User: The target is a nitroreductase family protein from the Terrabacteria group.

Target sequence: MNNTIKQQLNHRTIRQFTDEPISQEIIDTLVSVAQATSTSNYMQSYSIISITDKVKKKAIASIGAQPYIENVGHLFIFVIDQHRNATIAKEGNIEDIEVLQTFDRMMIGYTDAILAAQNTMVAIESMGMGGVFLGSILNDAQAIINVLELPEYVFPVLGLGFGYPNQEPQLKPRMPQHLMHFENRYPKVDSITNAMCDYDETVTEYYDLRDANKRIDSFTNQIKQSMSRRHPGRMQLKETMNKQKLGIK

Starting minibinder: MSELEKMIDFLRKRIDAIAARRRRARENGDDDDEEDLEEIAALLEIIAALYRKMEKEDGGDDDDDDDYDYD

The two are predicted to dock like this:
């Protein structure tokens, strides 16, 4: 097993960072890595926004309800970007760009951004850094749009905070492969809870070792509890996206 | 809708109004109003605090502060 695979299998999210600054050379390299990622039909339907303004970083931390975001070494926001493609079309005298409003083109931009973000994380970790993907920026997508002044056809996807680690977290267990990887069809399972009982035990033991005063349930209980939980700001995602002229059609 | 949800909705609409004013000022060539950005950030901090209060009032005893961030 080569060093790349070993490093990827040892991935763990880092949320605590030293004060060591990240050089512009490293940031430029990471953007180059992101841009080396495959994109659908070569359309490159995403952009990356570096957040260096302290007030904007505090606003984003508040949106995510995570104070540690203010202390990351560097913060990227990955966005769907059909605005650049729309601009190219209009400059070329293409008047009808309604195709960019389709769910298909939204999904293309979303997928492009996610693939680029993951490729960037691998590079971050190969340099001795660590990071965290921030889905919490979508707790209030309109607020992100307002803070970053995103034009129509642009929508936030994922934050990526990174830097030099100041913690050593345990590797978090993943489910057995036979529950994730199937051949040729989605299987019928008589009882998923029975199929997961060993994994539930593993997850329970993982959390018990971390905090004896706050018992976190097994994986399957966490899923059941999640069905009654929703963040009100996140319930507006489709409406907010549609206001950006994405995913309407 | 709970009283806390109504307060959050009101504050979000306030933020949207400030942001719309900032966009119109930029389109007219006016300087950025740093006070407006700082007001947006302060309102977002208040909203975050209100969400924390809602979670405690709902009586959750697990860490259901799902941060929607990835592990």
């Amino acid at each position: 097993m080569n060093n790349t695979i070993k490093q990827q299998l040892n991935h763990r999210t880092i949320r605590q960072f030293t004060d060591e600054p990240i050089s512009q050379e490293i940031i430029d390299t990471l953007v180059s890595v992101a841009q080396a990622t495959s994109t659908s039909n070569y359309m490159q339907s995403y952009s990356i926004i570096s957040i260096t303004d302290k007030v904007k970083k505090k606003a984003i931390a508040s949106i995510g309800a995570q104070p540690y975001i203010e202390n990351v070494g560097h913060l990227f926001i990955f966005v769907i970007d059909q605005h650049r493609n729309a601009t190219i079309a209009k400059e070329g005298n293409i008047e009808d760009i309604e195709v960019l409003q389709t769910f298909d083109r939204m999904m293309i931009g979303y997928t492009d951004a996610i693939l680029a973000a993951q490729n960037t994380m691998v590079a971050i970790e190969s340099m001795g850094m660590g990071g965290v993907f921030l889905g919490s920026i979508l707790n209030d997508a309109q607020a992100i749009i307002n803070v970053l002044e995103l034009p129509e056809y642009v929508f936030p996807v994922l934050g990526l905070g990174f830097g030099y680690p100041n913690q050593e977290p345990q590797l978090k267990p993943r489910m057995p492969q036979h529950l994730m990887h199937f051949e040729n069809r989605y299987p019928k399972v008589d009882s998923i809870t029975n199929a997961m009982c060993d994994y539930d035990e593993t997850v329970t033991e993982y959390y018990d070792l971390r905090d004896a005063n706050k018992r976190i349930d097994s994986f399957t209980n966490q899923i059941k509890q999640s069905m009654s939980r929703r963040h009100p700001g996140r319930m507006q995602l489709k409406e907010t996206m549609n206001k950006q002229k994405l995913g309407i059609k | 809708m709970s009283e806390l949800e109504k307060m959050i909705d009101f504050l979000r609409k306030r933020i949207d109004a400030i942001a719309a004013r900032r966009r119109r000022a930029r389109e007219n060539g006016d300087d950025d109003d740093e006070e407006d950005l700082e007001e947006i950030a302060a309102l977002l901090e208040i909203i975050a605090a209100l969400y924390r209060k809602m979670e405690k009032e709902d009586g959750g005893d697990d860490d259901d502060d799902d941060d929607y961030d990835y592990d």

All structures and binding changes here are computed predictions, not observations.

Would you keep or drop L37A/L44F/Y51Q? On binder helix 2, L37 touches target V55 and K56, L44 touches A59, I63 and A143, and Y51 touches H231 and P232.

Model: Drop it; predicted binding suffers greatly, with no reliable placement. Two contact residues shrink, while phenylalanine may crowd its site.

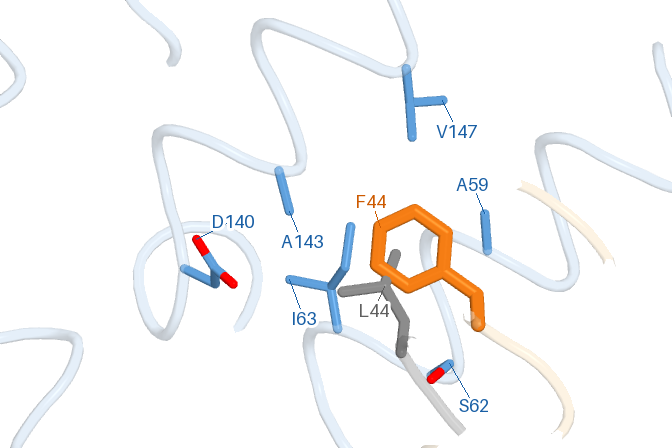
L44F near target A59, I63 and A143, with old side chains gray, new orange and target residues blue. Throughout, dashed lines are the polar contacts of just the one model drawn; the text counts only contacts that most of the models share.

User: Would E5P/R12Y/A41G hold the target more firmly? On helix 1, E5 has no steady partner and R12 pairs with target D140; on helix 2, A41 touches target A59.

Model: No, far less firmly, the model predicts, and the pose is uncertain. Tyrosine cannot form the salt bridge, and proline and glycine may destabilize the helices.

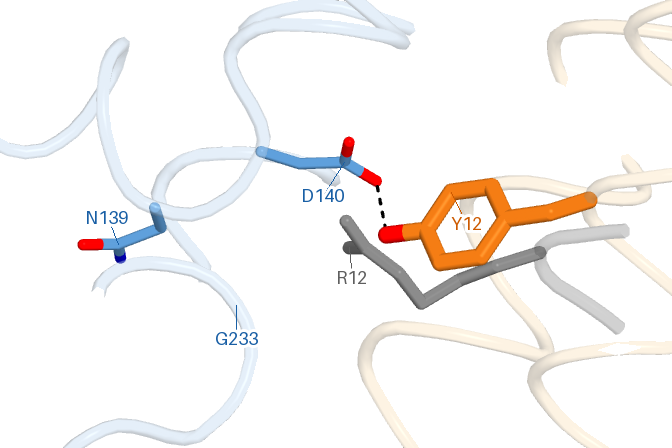
R12Y near target N139 and D140.

User: Could D64N/D69E/D71N in the tail weaken binding? D64 is free, D69 hydrogen-bonds to target Y68, G135 and S136, and D71 pairs with target R15 and K172.

Model: Unlikely; predicted binding stays similar, so the starting design remains. E69 shifts to target Q66, while N71 hydrogen-bonds to R15. A new backbone bond from binder Y68 to target S136 may offset the losses.

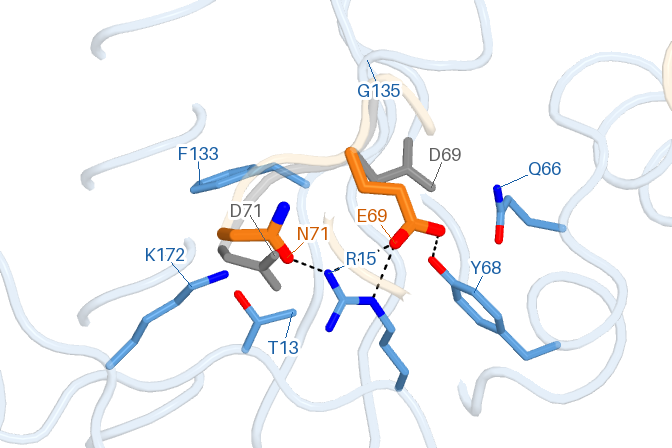
D69E/D71N near target R15, Q66 and K172.

User: Keep or drop L44A/E45M/Y68L? L44 contacts target A59, I63 and A143, E45 pairs with K58, and the tail's Y68 meets G135, H231 and R234.

Model: Keep it; predicted binding improves, making this the best design so far. M45 lies against target K58, A59 and S62, while A44 and L68 make only light contact. Less bulk at 44 may let the helix settle differently, but no substitution is isolated.

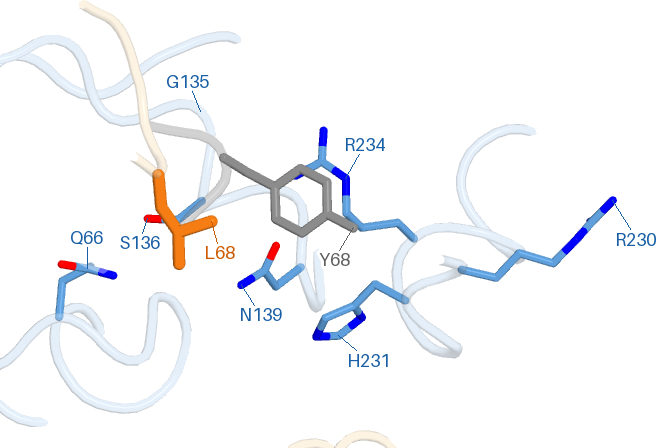
Y68L near target Q66, G135 and H231.

User: Would adding L37F/Y51P/E55S tighten the hold? L37 now touches target E149, Y51 spans D140 and H231 through G233, and E55 hydrogen-bonds to H231.

Model: No, the predicted hold is much looser, and no convincing complex emerges. Proline removes a broad aromatic contact and probably distorts helix 2.

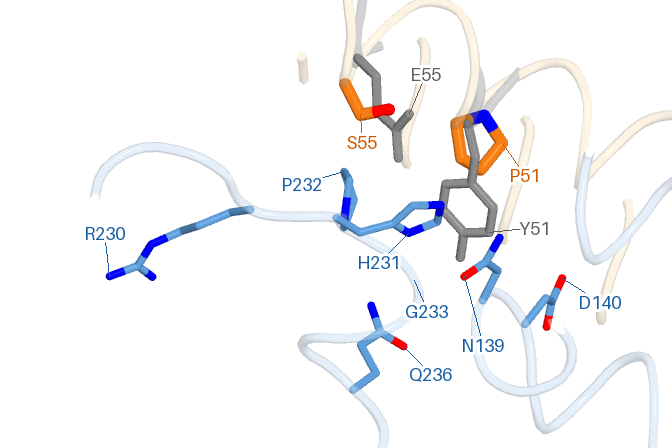
Y51P/E55S near target D140, H231 and P232.

User: Could R52V/E57A/D65P weaken the interaction? R52 bonds to the backbone of target S62, E57 is free, and D65's backbone bonds to target Q66.

Model: Unlikely; it should stay similar in the model, so nothing carries forward. V52 grazes target A65, and P65 grazes R15 and R210. Binder D66 gains a salt bridge to target K172, perhaps compensating.

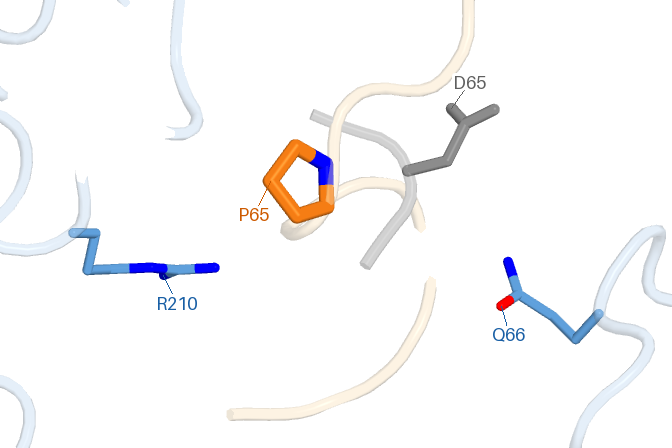
D65P near target Q66 and R210.

User: Would you keep I15Y/A19V/R52K? I15 and, lightly, A19 touch target N146 from helix 1; R52 bonds to target S62.

Model: Drop it; predicted binding falls sharply, without a dependable pose. Two larger side chains facing N146 may push helix 1 away.

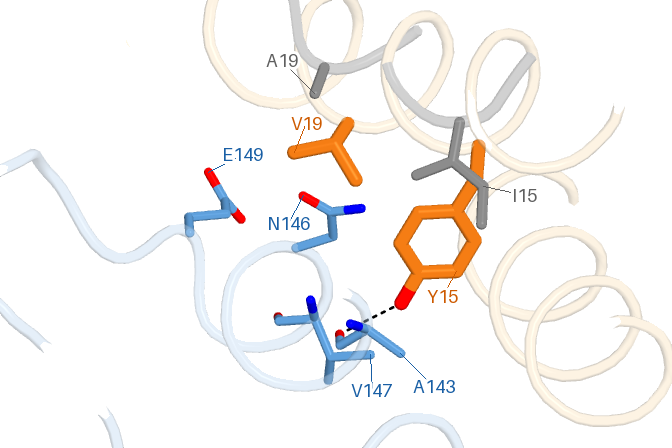
I15Y/A19V near target A143 and N146.

User: Would R12K/I15M/R22T grip more firmly? R12 pairs with target D140, I15 touches N146, and R22 pairs with E149.

Model: No, about as firmly by prediction, so it is set aside. K12 bonds to target Q236, M15 touches A143 and N146, and T22 only brushes E149. Binder D16 regains a bond to N146, possibly offsetting the lost salt bridges.

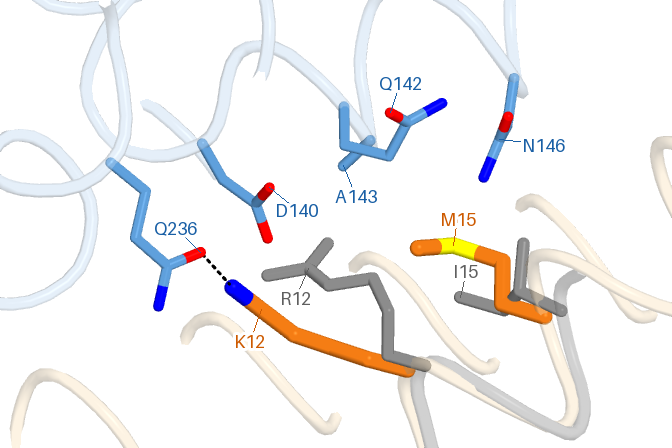
R12K/I15M near target D140, N146 and Q236.

User: Could R12H/I40A/E55D weaken binding? R12 pairs with target D140, I40 on helix 2 covers N146 and V147, and E55 bonds to H231.

Model: Yes, the predicted loss is large. H12 still hydrogen-bonds to target D140, but A40 loses contact, D55 shifts to P232, and binder M45 leaves target K58 and A59. Weaker nonpolar packing along helix 2 may be responsible.

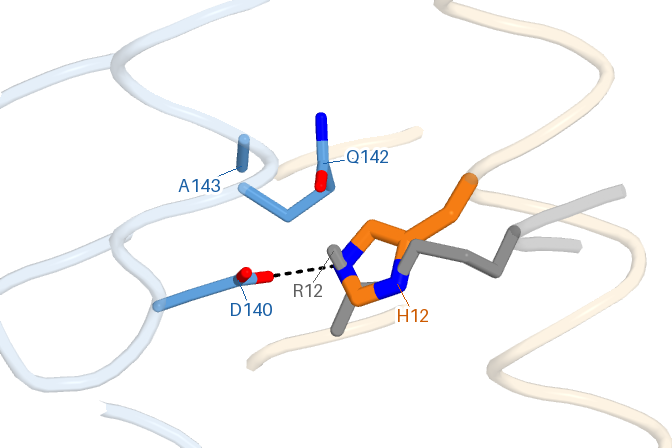
R12H near target D140 and Q142.

User: Keep or drop I15A/G60F/D62P? I15 touches target N146, while G60 and D62, in the loop after helix 2, have no steady partners.

Model: Keep it; predicted binding improves, giving a new best design so far. F60 rests against target R229, and binder D16 and A19 return to target N146, which A15 only skims. The ring adds contact surface and proline may stiffen the loop, though their contributions cannot be separated.

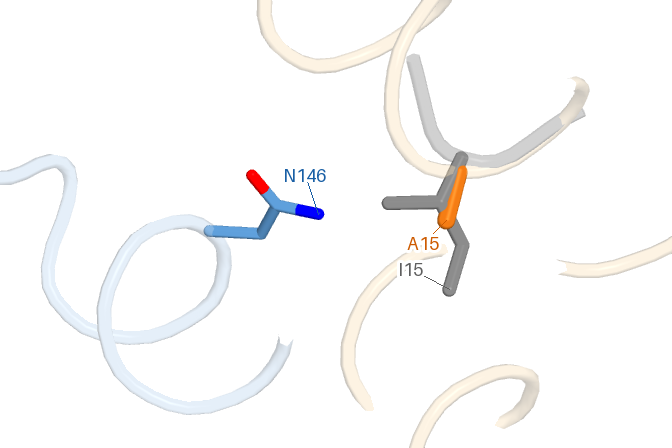
I15A beside target N146.

User: Would L37Y/A48R/Y70D hold on more firmly? L37 touches target E149, A48 touches S62, and the tail's Y70 nestles against F133, G135 and L158.

Model: No, far less firmly in the prediction, with no trustworthy pose. Aspartate puts charge into a nonpolar site, and arginine may not fit at 48.

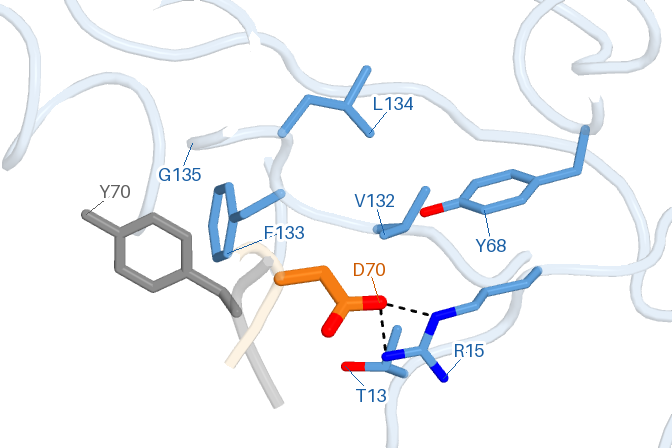
Y70D near target F133 and G135.

User: Could A44S/I47A/D66Q weaken the interaction? A44 lightly touches target I63, A143 and V147, I47 grazes D140, and D66 pairs with R210 and K214.

Model: Yes, the model expects severe weakening and cannot place the binder confidently. Glutamine gives up charge pairing, and serine may suit its nonpolar surroundings poorly.

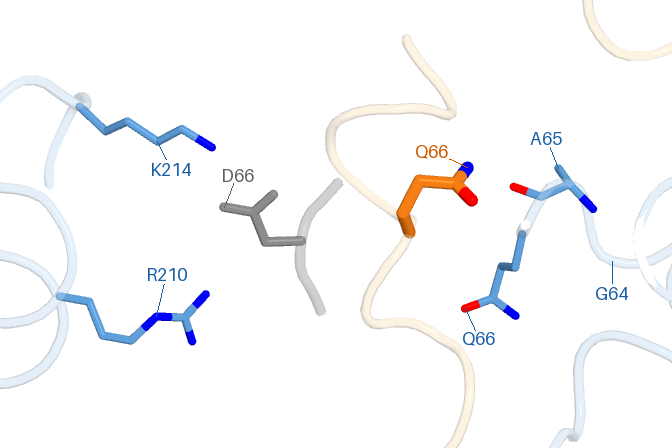
D66Q, laid onto the earlier design's pose, near target R210 and K214.

User: Would you keep L37D/M45Q/D67G? L37 touches target E149, M45 covers K58, A59 and S62, and D67 binds K172, R210 and Y207.

Model: Drop it; predicted binding suffers. D37 sits near the like-charged target E149, Q45 loses A59, and G67 loses all steady contact. Repulsion and missing salt bridges probably both contribute.

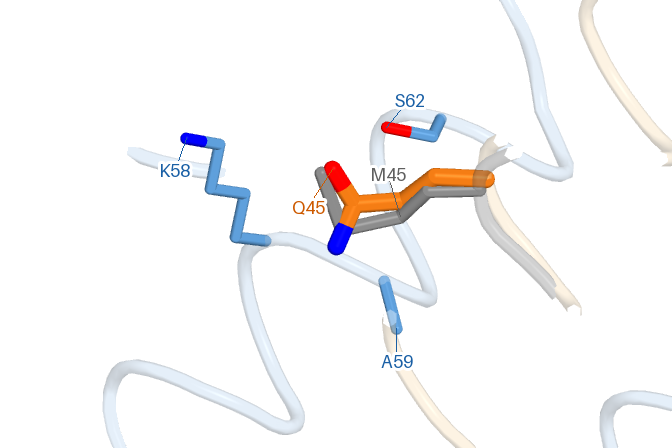
M45Q near target K58, A59 and S62.

User: Would D16Q/A48T/D67E bind more firmly? D16 bonds to target N146, A48 touches S62, and D67 binds K172, R210 and Y207.

Model: No, much less firmly, according to the model. Q16 moves to target Q142, T48 stays against S62, and E67 keeps its salt bridges but loses Y207. These modest changes don't fully explain the drop.

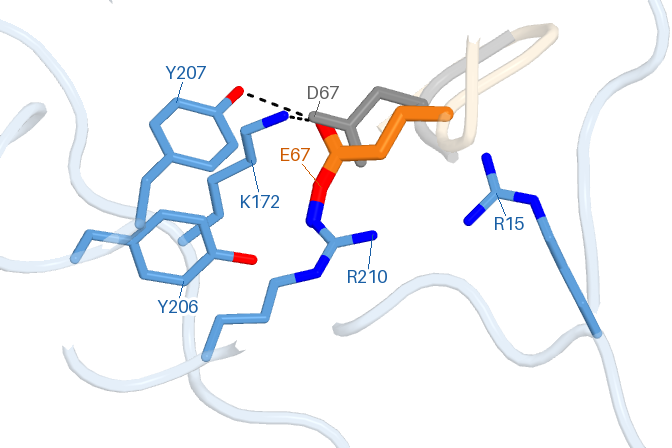
D67E near target K172, Y207 and R210.

User: Could L37M/A41I/E55M weaken binding? L37 touches target E149, A41 grazes V55, A59 and V147, and E55 touches H231.

Model: Unlikely; it is predicted to strengthen it, and becomes the best design so far. M37 reaches target K56, V147 and E149, I41 meets V55, K56 and V147, and M55 lies along R230 and H231. Together they probably bury more nonpolar surface.

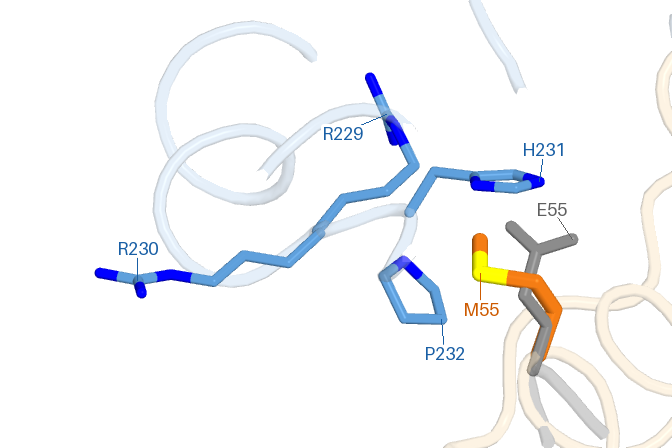
E55M near target R230 and H231.

User: Keep or drop E35A/M45E/R52V? E35 is free, M45 covers target K58, A59 and S62, and R52 touches A65.

Model: Either way; predicted binding doesn't shift, so the best design so far stands. E45 pairs with target K58, perhaps making up for lost packing, and V52 brushes A65.

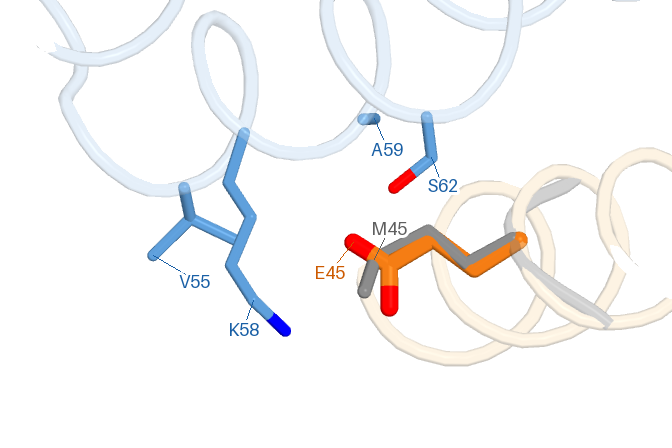
M45E near target K58 and A59.

User: Would D31E/M45E/L68Y hold more firmly? D31, between the helices, is free, M45 covers target K58, A59 and S62, and L68 meets R15 and Q66.

Model: No, about as firmly in the model, so it isn't carried forward. E45 again pairs with target K58, and binder Y68 returns to target G135, H231 and R234. Both positions seem to accept alternative contacts.

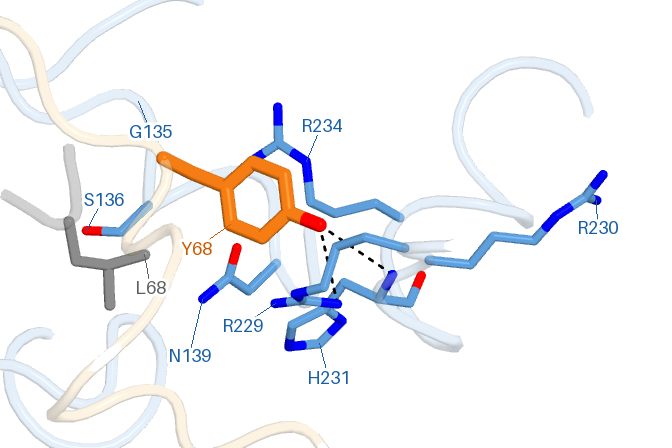
L68Y, with the old binder laid onto the new pose, near target G135, H231 and R234.

User: Which design is best overall, and what does this target want?

Model: The best combines L44A/E45M/Y68L, I15A/G60F/D62P and L37M/A41I/E55M. It is predicted to bind far better than the start, with a confidently modelled interface.

Final sequence: MSELEKMIDFLRKRADAIAARRRRARENGDDDDEEDMEEIIALAMIIAALYRKMMKEDGFDPDDDDDLDYD

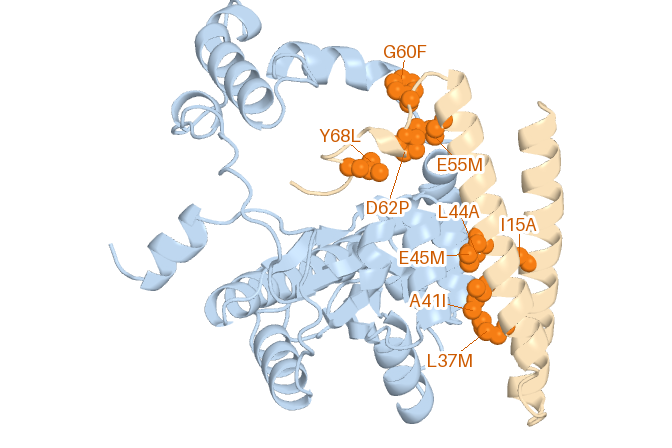
The final complex, target pale blue and binder pale orange, with changed side chains as orange spheres.

Because substitutions came in groups, preferences at single positions are inferences. Along helix 2, the predictions favor nonpolar M37, I40 and I41 around target K56 and V147, alanine at 44 and 48, and Y51 and M55 near target H231. F60 extends this surface to target R229. Position 45 accepts methionine or glutamate.

On helix 1, they favor small residues at 15 and 19 and aspartate at 16, facing target N146. Binder R12, R22 and R26 pair with target D140 and E149, though the bridges from 12 and 22 appear replaceable.

In the tail, they favor aspartates at 66 and 67 for target K172, R210 and K214, and tyrosine at 70 against target F133 and L158. Positions 68, 69 and 71 look more forgiving.

The predictions argue against proline or glycine within the helices, aromatics at 15, 37 or 44, negative charge beside target E149, and stripping the side chains from binder I40, Y51 or Y70.